# Side-chain changes in a minibinder against a bacterial DUF985 domain-containing protein

The target is a bacterial DUF985 domain-containing protein.

Target sequence: MMQDLIRQLDLRPHPEGGHYRETLRLPPGSDGRSRMTAILFLLGPGERSHWHRVDAAELWLWHAGAPLTLAIADEPPLRLGANVTAGERPQALVPADAWQAAWAEQGWALVSCVVAPGFDFAGFELAPPDWQPRG

Starting binder sequence: NEIREEIREELEELWEEIVEIYRELREEYFEFMKERGGSKSKEDKEIKKEYKEIIGIFWELFRIIDELIRELQ

Co-folded model of the target and the binder:
Amino acid sequence: MMQDLIRQLDLRPHPEGGHYRETLRLPPGSDGRSRMTAILFLLGPGERSHWHRVDAAELWLWHAGAPLTLAIADEPPLRLGANVTAGERPQALVPADAWQAAWAEQGWALVSCVVAPGFDFAGFELAPPDWQPRG
Amino acid sequence: NEIREEIREELEELWEEIVEIYRELREEYFEFMKERGGSKSKEDKEIKKEYKEIIGIFWELFRIIDELIRELQ
Repeated sequence: MMQDLIRQLDLRPHPEGGHYRETLRLPPGSDGRSRMTAILFLLGPGERSHWHRVDAAELWLWHAGAPLTLAIADEPPLRLGANVTAGERPQALVPADAWQAAWAEQGWALVSCVVAPGFDFAGFELAPPDWQPRG
Repeated sequence: NEIREEIREELEELWEEIVEIYRELREEYFEFMKERGGSKSKEDKEIKKEYKEIIGIFWELFRIIDELIRELQ
């Protein structure tokens, strides 16, 4: 199933884990930065997006598979998924500069991550391995 | 044509190889930070700086390869 998704969606390994493809990069605005970027992102069992932050707002949108755990700052983790009556959320917003991490516990998950203004490595920060949010 | 497809496929393979090397570097960086991240020695501060510089170069490389692959599709 995952290998078929990787092939059909033309995903490639993400340097920080999982598989992805950038599907949208809007032209830059007057400040020279893209107005918005979007990726398809696939995390498999045991794969993790380690604690990191981005200098722009990031919207996670769940598409398929198992629920995906998303942790934002020191808040209790939430579950991205389709089962709204069980408390899963189809989408969640990570504010600019908020620490975030994600992992797939119950099986693979396919999401989109939309960043506005568009993703720029200069605004990306990866946390040390033992780092945890305060609390 | 056939040449463009062959180059694109080579770039996809290169991408995967570079990701593997980058992940090894990132693990080395994490281990260094775990053991010596708070060190005040000049040597350890210089090593931390070198890791960050190399990591930045890898991300520049990823961006360039991604653009090249898109142009060949």

All structures and binding effects described here are computed predictions, not experimental findings.

## Candidate 1

Changing binder aspartate 66 to tryptophan reduces predicted target engagement relative to the parent, the best design so far and here the starting sequence. Asp66, on helix 2, forms a salt bridge with target Arg12 while lying near the similarly charged target Glu22. The candidate cannot be placed reliably on the target, so it is only an inference that losing the bridge or adding bulk outweighs any relief from repulsion.

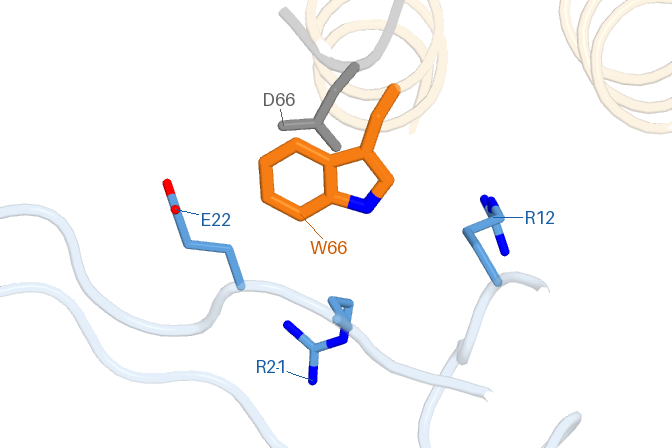
Aspartate 66 to tryptophan, with the old side chain in gray, the new one in orange, and target Arg12, Arg21 and Glu22 in blue. Each close-up shows one of several predicted models, with close polar atoms joined by dashes; the text counts only contacts that most of the models share.

## Candidate 2

The change is glutamate 12 to isoleucine, and the computed verdict is neutral for binding. On helix 1, binder Glu12 pairs with target Arg12 but also sits near target Asp10, whereas isoleucine makes no lasting contact. Losing an attraction and a repulsion together may balance out, and a new salt bridge from binder Arg8 to target Asp10 may also compensate. The parent is retained.

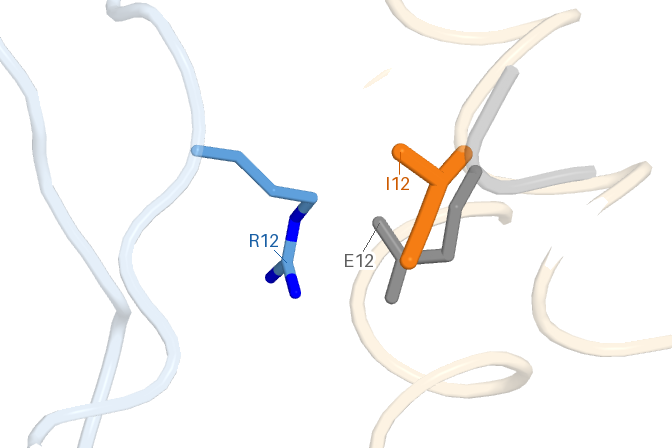
Glutamate 12 to isoleucine, beside target Arg12.

## Candidate 3

Once tyrosine 22 to isoleucine and phenylalanine 62 to glutamate are introduced, the design is predicted to bind far more weakly. In the parent, both rings rest against target Pro15, and Tyr22 also contacts and hydrogen-bonds to target Glu16. No dependable arrangement emerges for the candidate. Removing that bond and placing a charge beside a nonpolar proline ring are both plausible costs, but they cannot be separated.

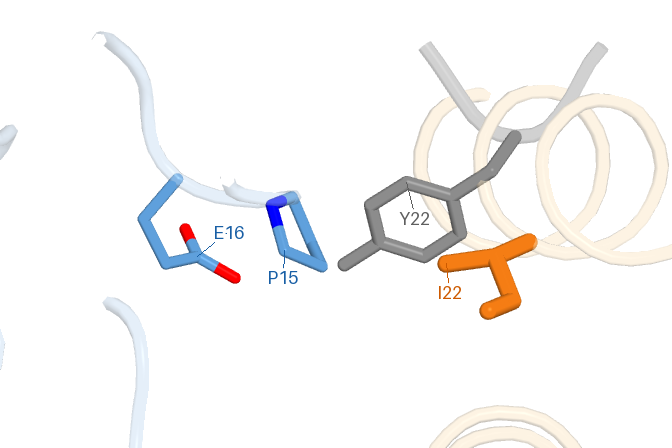
Tyrosine 22 to isoleucine, with target Pro15 and Glu16.

## Candidate 4

The takeaway for arginine 23 to glycine is that predicted binding deteriorates. Arg23, on helix 1, donates hydrogen bonds to the backbone of target His14 and Pro15, which glycine has no side chain to reach. The binder shifts, and its Trp15, Glu16 and Val19 lose contacts with target Pro13 or Pro15, suggesting that the arginine helps hold the helix in register.

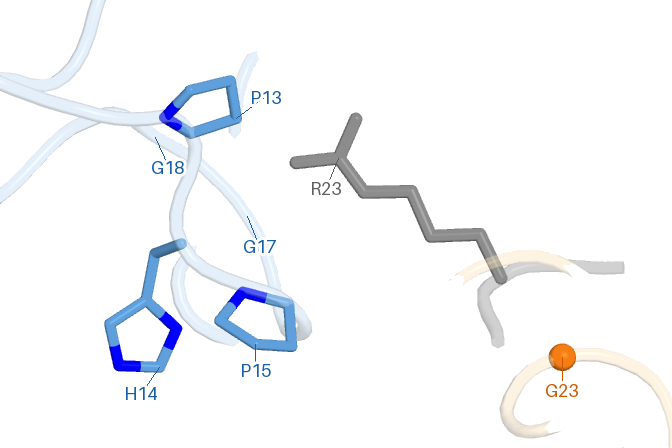
Arginine 23 to glycine, with target Pro13, His14, Pro15, Gly17 and Gly18.

## Candidate 5

For binding to the target, tryptophan 15 to isoleucine is predicted to be harmful. Trp15, on helix 1, lies against target Arg12, Pro15 and Tyr20 and hydrogen-bonds to the backbone of target Pro13. Isoleucine sustains none of this, and neighboring contacts along the helix also lapse. The site appears to need the breadth of the indole ring, its hydrogen-bond donor, or both.

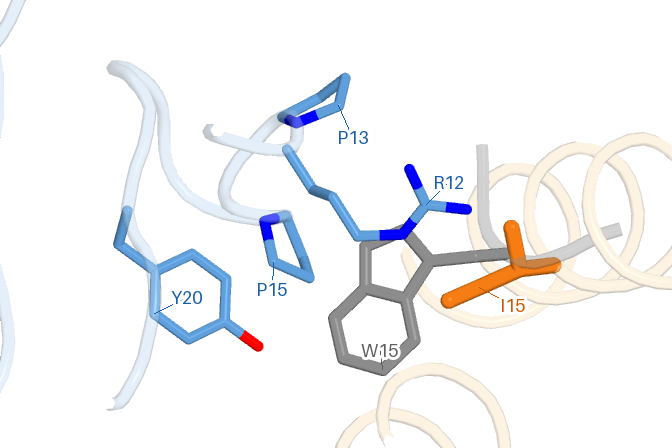
Tryptophan 15 to isoleucine, among target Arg12, Pro13, Pro15 and Tyr20.

## Candidate 6

Together, phenylalanine 30 to leucine and lysine 52 to arginine improve predicted target engagement relative to the parent. Leu30, on helix 1, keeps the contacts with target Leu126 and Pro129. On helix 2, Lys52 has no stable partner, whereas Arg52 hydrogen-bonds to the backbone of target Phe124, perhaps because its guanidinium group reaches farther and offers more donors.

Elsewhere, binder Lys34 gains a salt bridge with target Asp130, and binder Ile55 and Trp59 meet target Phe121 and Phe119, respectively. Neither change is tested alone here, and both are carried forward in the new parent.

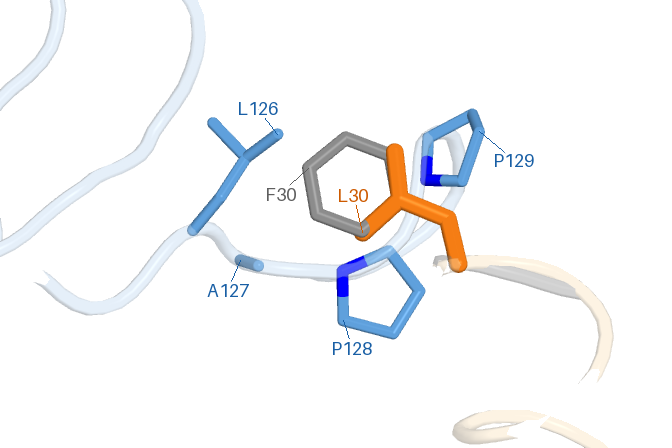
Phenylalanine 30 to leucine, with the old binder laid onto the new pose beside target Leu126, Ala127, Pro128 and Pro129.

## Candidate 7

The change is phenylalanine 62 to leucine, and it is computed to stabilize binding. Both side chains reach from helix 2 to target Pro15, and the only other difference is that binder Glu12 stops packing against target Arg12. Leucine may fit the proline more comfortably, although the contacts do not explain the gain. This candidate becomes the parent.

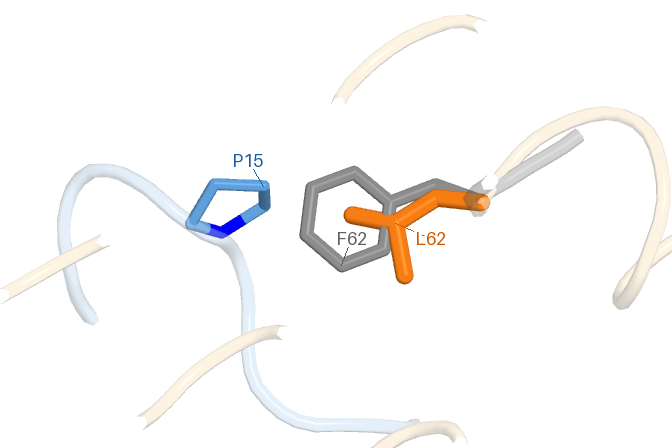
Phenylalanine 62 to leucine, beside target Pro15.

## Candidate 8

With arginine 23 to proline in place, the design becomes a far weaker binder in the model. The parent's hydrogen bond to the backbone of target His14 disappears, and Pro23 finds no steady partner. Binder Trp15 also loses its bond to target Pro13, and binder Arg8 its salt bridge with target Asp10. Proline probably distorts helix 1 as well, and a new pairing of binder Lys48 with target Glu125 does not make up the loss.

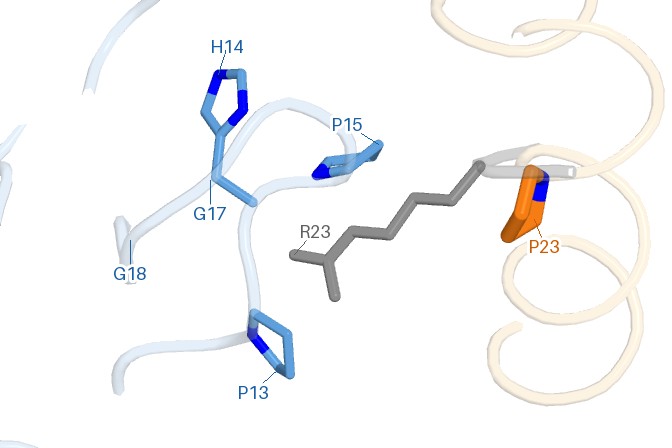
Arginine 23 to proline, with target Pro13, His14, Pro15, Gly17 and Gly18.

## Candidate 9

For valine 19 to isoleucine with leucine 30 to phenylalanine, the result is that predicted binding deteriorates sharply. On helix 1, Val19 only grazes target Pro13, His14 and Pro15, while Ile19 settles against Pro15. Phe30 adds target Ala127 and Pro128 to the leucine's contacts, but the bridge from binder Lys34 to target Asp130 is lost. The larger side chains may crowd the interface, although neither can be blamed individually.

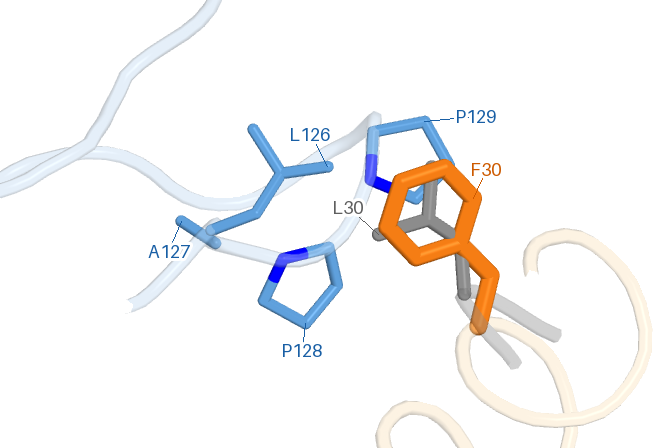
Leucine 30 to phenylalanine, with target Leu126, Ala127, Pro128 and Pro129.

## Candidate 10

For binding to the target, arginine 70 to histidine is predicted to be inconsequential. Arg70, near the end of helix 2, only brushes target Glu22 in this parent, and His70 has no persistent contact. So peripheral an interaction probably contributes little, and the parent stays unchanged.

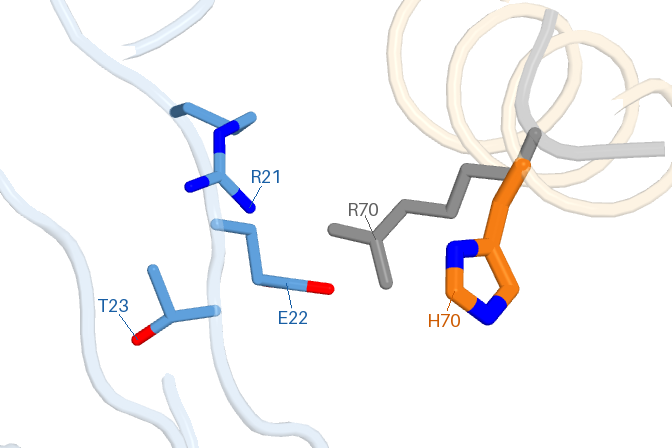
Arginine 70 to histidine, with target Arg21, Glu22 and Thr23.

## Candidate 11

Changing arginine 23 to tyrosine greatly reduces predicted target engagement. The complex is too uncertain for new contacts to be assigned. A rigid phenol ring presumably cannot reproduce the way the flexible arginine presents a donor to the backbone of target His14.

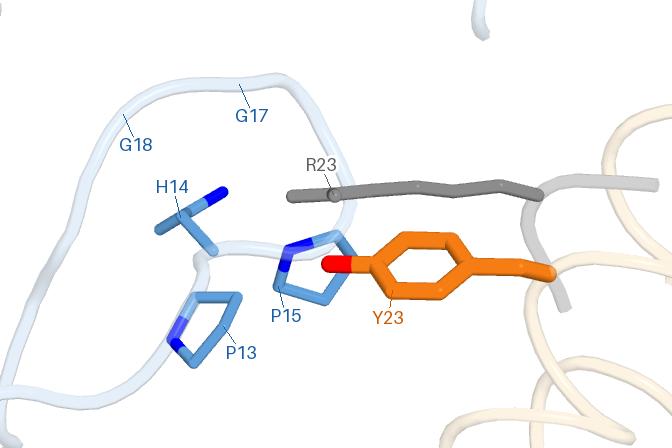
Arginine 23 to tyrosine, with target Pro13, His14, Pro15, Gly17 and Gly18.

## Candidate 12

The change is arginine 23 to tryptophan, and the computed verdict is strongly destabilizing for binding. Trp23 hydrogen-bonds to the target backbone at Pro15 instead of His14. Meanwhile, binder Trp15 loses its bond to target Pro13, and binder Glu67 approaches the like charge of target Glu22. A backbone bond alone therefore seems insufficient, possibly because the bulky ring alters how the binder sits.

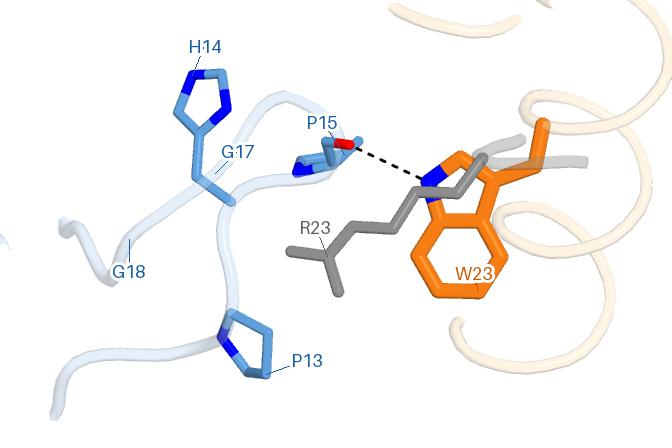
Arginine 23 to tryptophan, with target Pro13, His14, Pro15, Gly17 and Gly18.

## Candidate 13

Once arginine 26 to glutamine and aspartate 66 to asparagine are introduced, the design is expected to bind far more weakly. In the parent, Arg26 on helix 1 forms a salt bridge with target Glu16 and lies against target Leu126, while Asp66 pairs with target Arg12. The candidate has no trustworthy placement. Neutral amides can preserve neither bridge, a likely cause of the decline, but the share of each change is unknown.

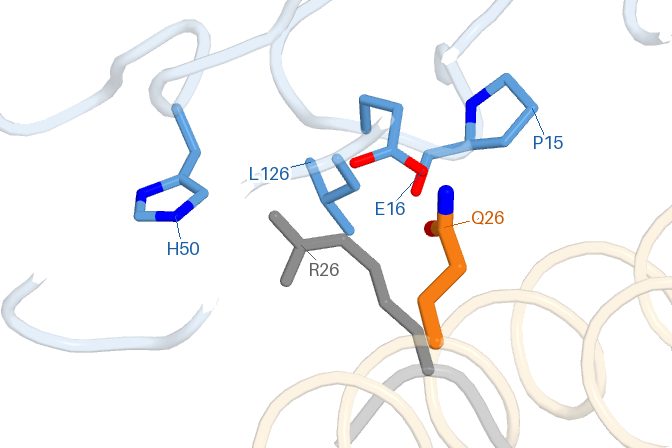
Arginine 26 to glutamine, with the candidate laid onto the earlier design's pose beside target Pro15, Glu16, His50 and Leu126.

## Candidate 14

The takeaway for arginine 52 to isoleucine is that modelled binding falls steeply. Ile52 cannot make the arginine's hydrogen bond to the backbone of target Phe124 and only skims target Phe121 and Ala122. The bridge from binder Arg8 to target Asp10 also disappears. This single change supports the inference that a long, hydrogen-bonding side chain matters at position 52.

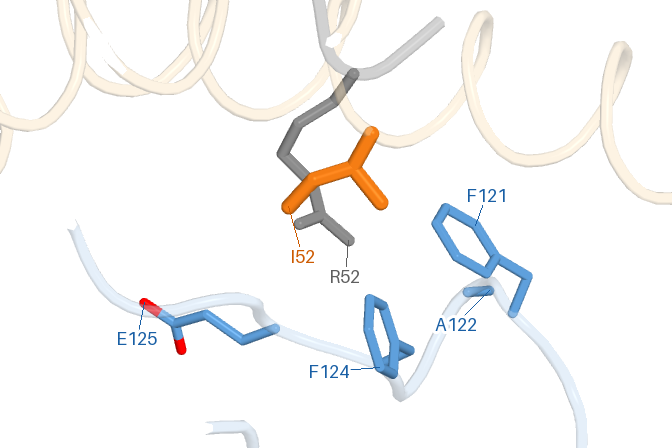
Arginine 52 to isoleucine, with target Phe121, Ala122, Phe124 and Glu125.

## Candidate 15

For binding to the target, arginine 26 to lysine is predicted to be detrimental. Lys26 retains the salt bridge with target Glu16 and the contact with target Leu126, but no longer packs against Glu16. The flat guanidinium group apparently provides a fit that positive charge alone does not.

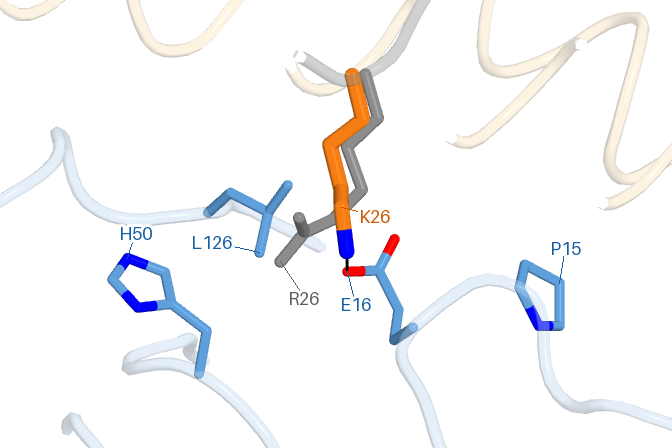
Arginine 26 to lysine, with target Pro15, Glu16, His50 and Leu126.

## Candidate 16

Combining leucine 30 to tyrosine with glycine 56 to asparagine lowers predicted target engagement relative to the parent. Tyr30 still meets target Leu126 and Pro129, and Asn56 on helix 2 presses against target Phe121, which the glycine hardly reaches. However, the salt bridges from binder Glu12 to target Arg12 and from binder Lys34 to target Asp130 are lost, as is the contact of binder Trp59 with target Phe119. Added bulk at either position could be responsible.

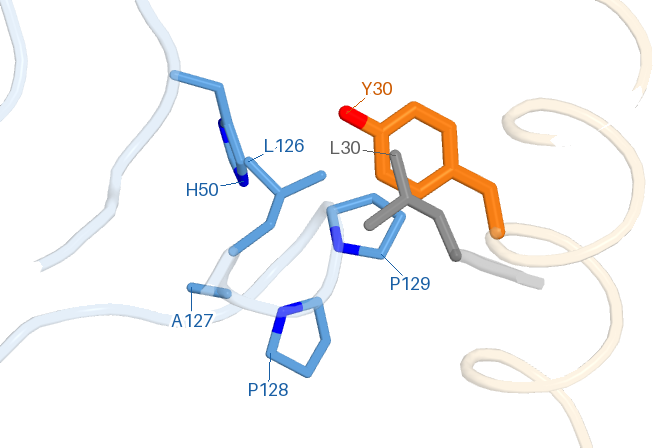
Leucine 30 to tyrosine, with target His50, Leu126, Ala127, Pro128 and Pro129.

## Candidate 17

The changes are lysine 34 to tyrosine and arginine 63 to methionine, and together they are computed to destabilize binding severely. Lys34, on helix 1, rests on target Pro129 and pairs with target Asp130, whereas Tyr34 touches the aspartate without complementing its charge. On helix 2, Met63 removes a repulsion with target Arg25 but makes only glancing contact with target Tyr20. The lost bridge, along with lost bonds from binder Arg8 and Trp15, may outweigh that relief, though the two changes are not separated.

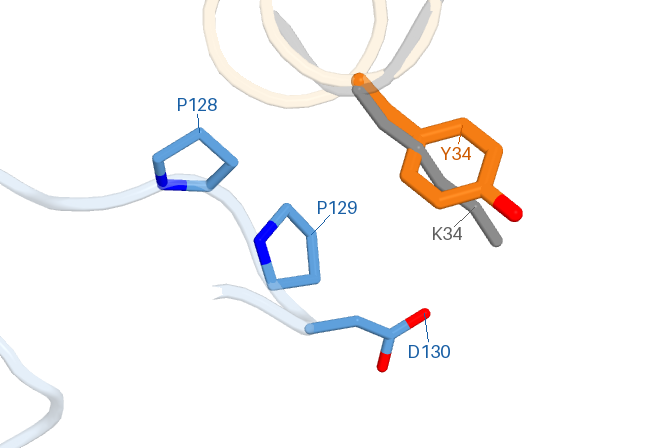
Lysine 34 to tyrosine, with target Pro128, Pro129 and Asp130.

## Candidate 18

For binder glutamate 16 to valine with isoleucine 55 to leucine, the result is that predicted binding improves greatly. Val16, on helix 1, contacts target Pro13 as the glutamate does, and Leu55, on helix 2, keeps the contact with target Phe121. Binder Tyr29 newly meets target Leu126.

The contacts differ too little to explain so large a gain. Valine may suit the nonpolar proline better than a charged residue does, and leucine may favor the helix or fit the aromatic ring better, but neither change is isolated. Both are carried forward.

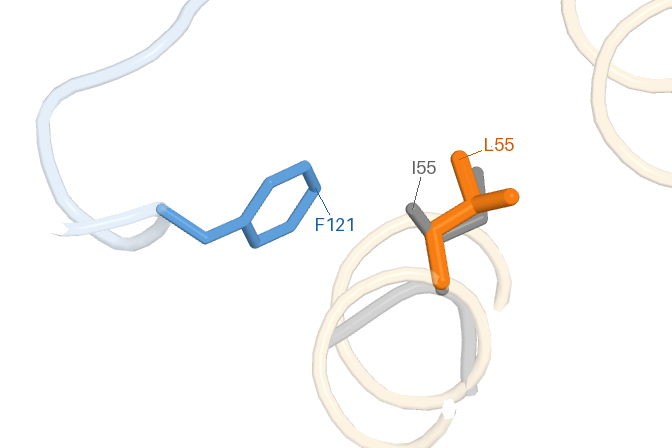
Isoleucine 55 to leucine, beside target Phe121.

## Resulting design and target preferences

Candidate 18 is the best design overall, with a confidently modelled interface and far better predicted binding than the start. It carries glutamate 16 to valine, phenylalanine 30 to leucine, lysine 52 to arginine, isoleucine 55 to leucine and phenylalanine 62 to leucine.

Final binder sequence: NEIREEIREELEELWVEIVEIYRELREEYLEFMKERGGSKSKEDKEIKKEYREILGIFWELLRIIDELIRELQ

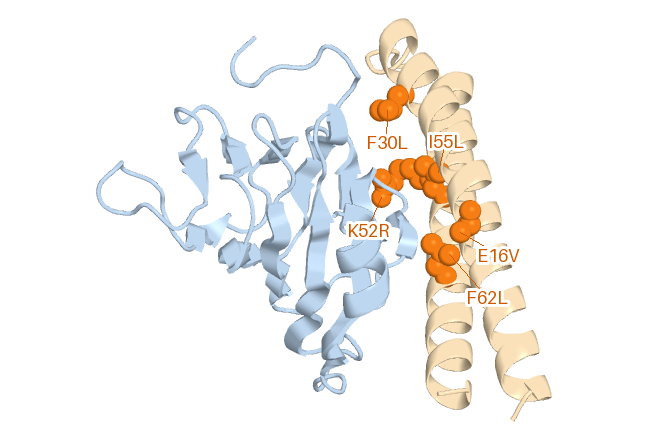
The whole final complex, with the target in pale blue, the binder in pale orange, and side chains that differ from the start as orange spheres.

The predictions favor nonpolar cover for two parts of the target. Around target Pro13 and Pro15, the binder places valines at 16 and 19, tyrosine at 22 and leucine at 62, with Trp15 supplying both a broad ring and a backbone hydrogen bond. Along target Phe121 to Pro129, it places leucines at 30 and 55. Binder Trp59 spans both parts, although it is never varied.

The favored polar anchors are binder Arg23 and Arg52, which reach the target backbone at His14 and Phe124, and binder Arg26, which pairs with target Glu16. Binder Lys34 and Asp66, opposite target Asp130 and Arg12, also appear worth keeping, on less direct evidence. Binder positions 12 and 70 tolerate the changes tried.

The predictions disfavor every tested replacement of the three anchoring arginines, even lysine at 26, as well as isoleucine at 15 and tryptophan at 66. Aromatic residues at 30 also fare worse, though only in combination with other changes. Overall, they favor keeping the hydrogen bonds and charge pairs while adjusting the fit with modest aliphatic side chains.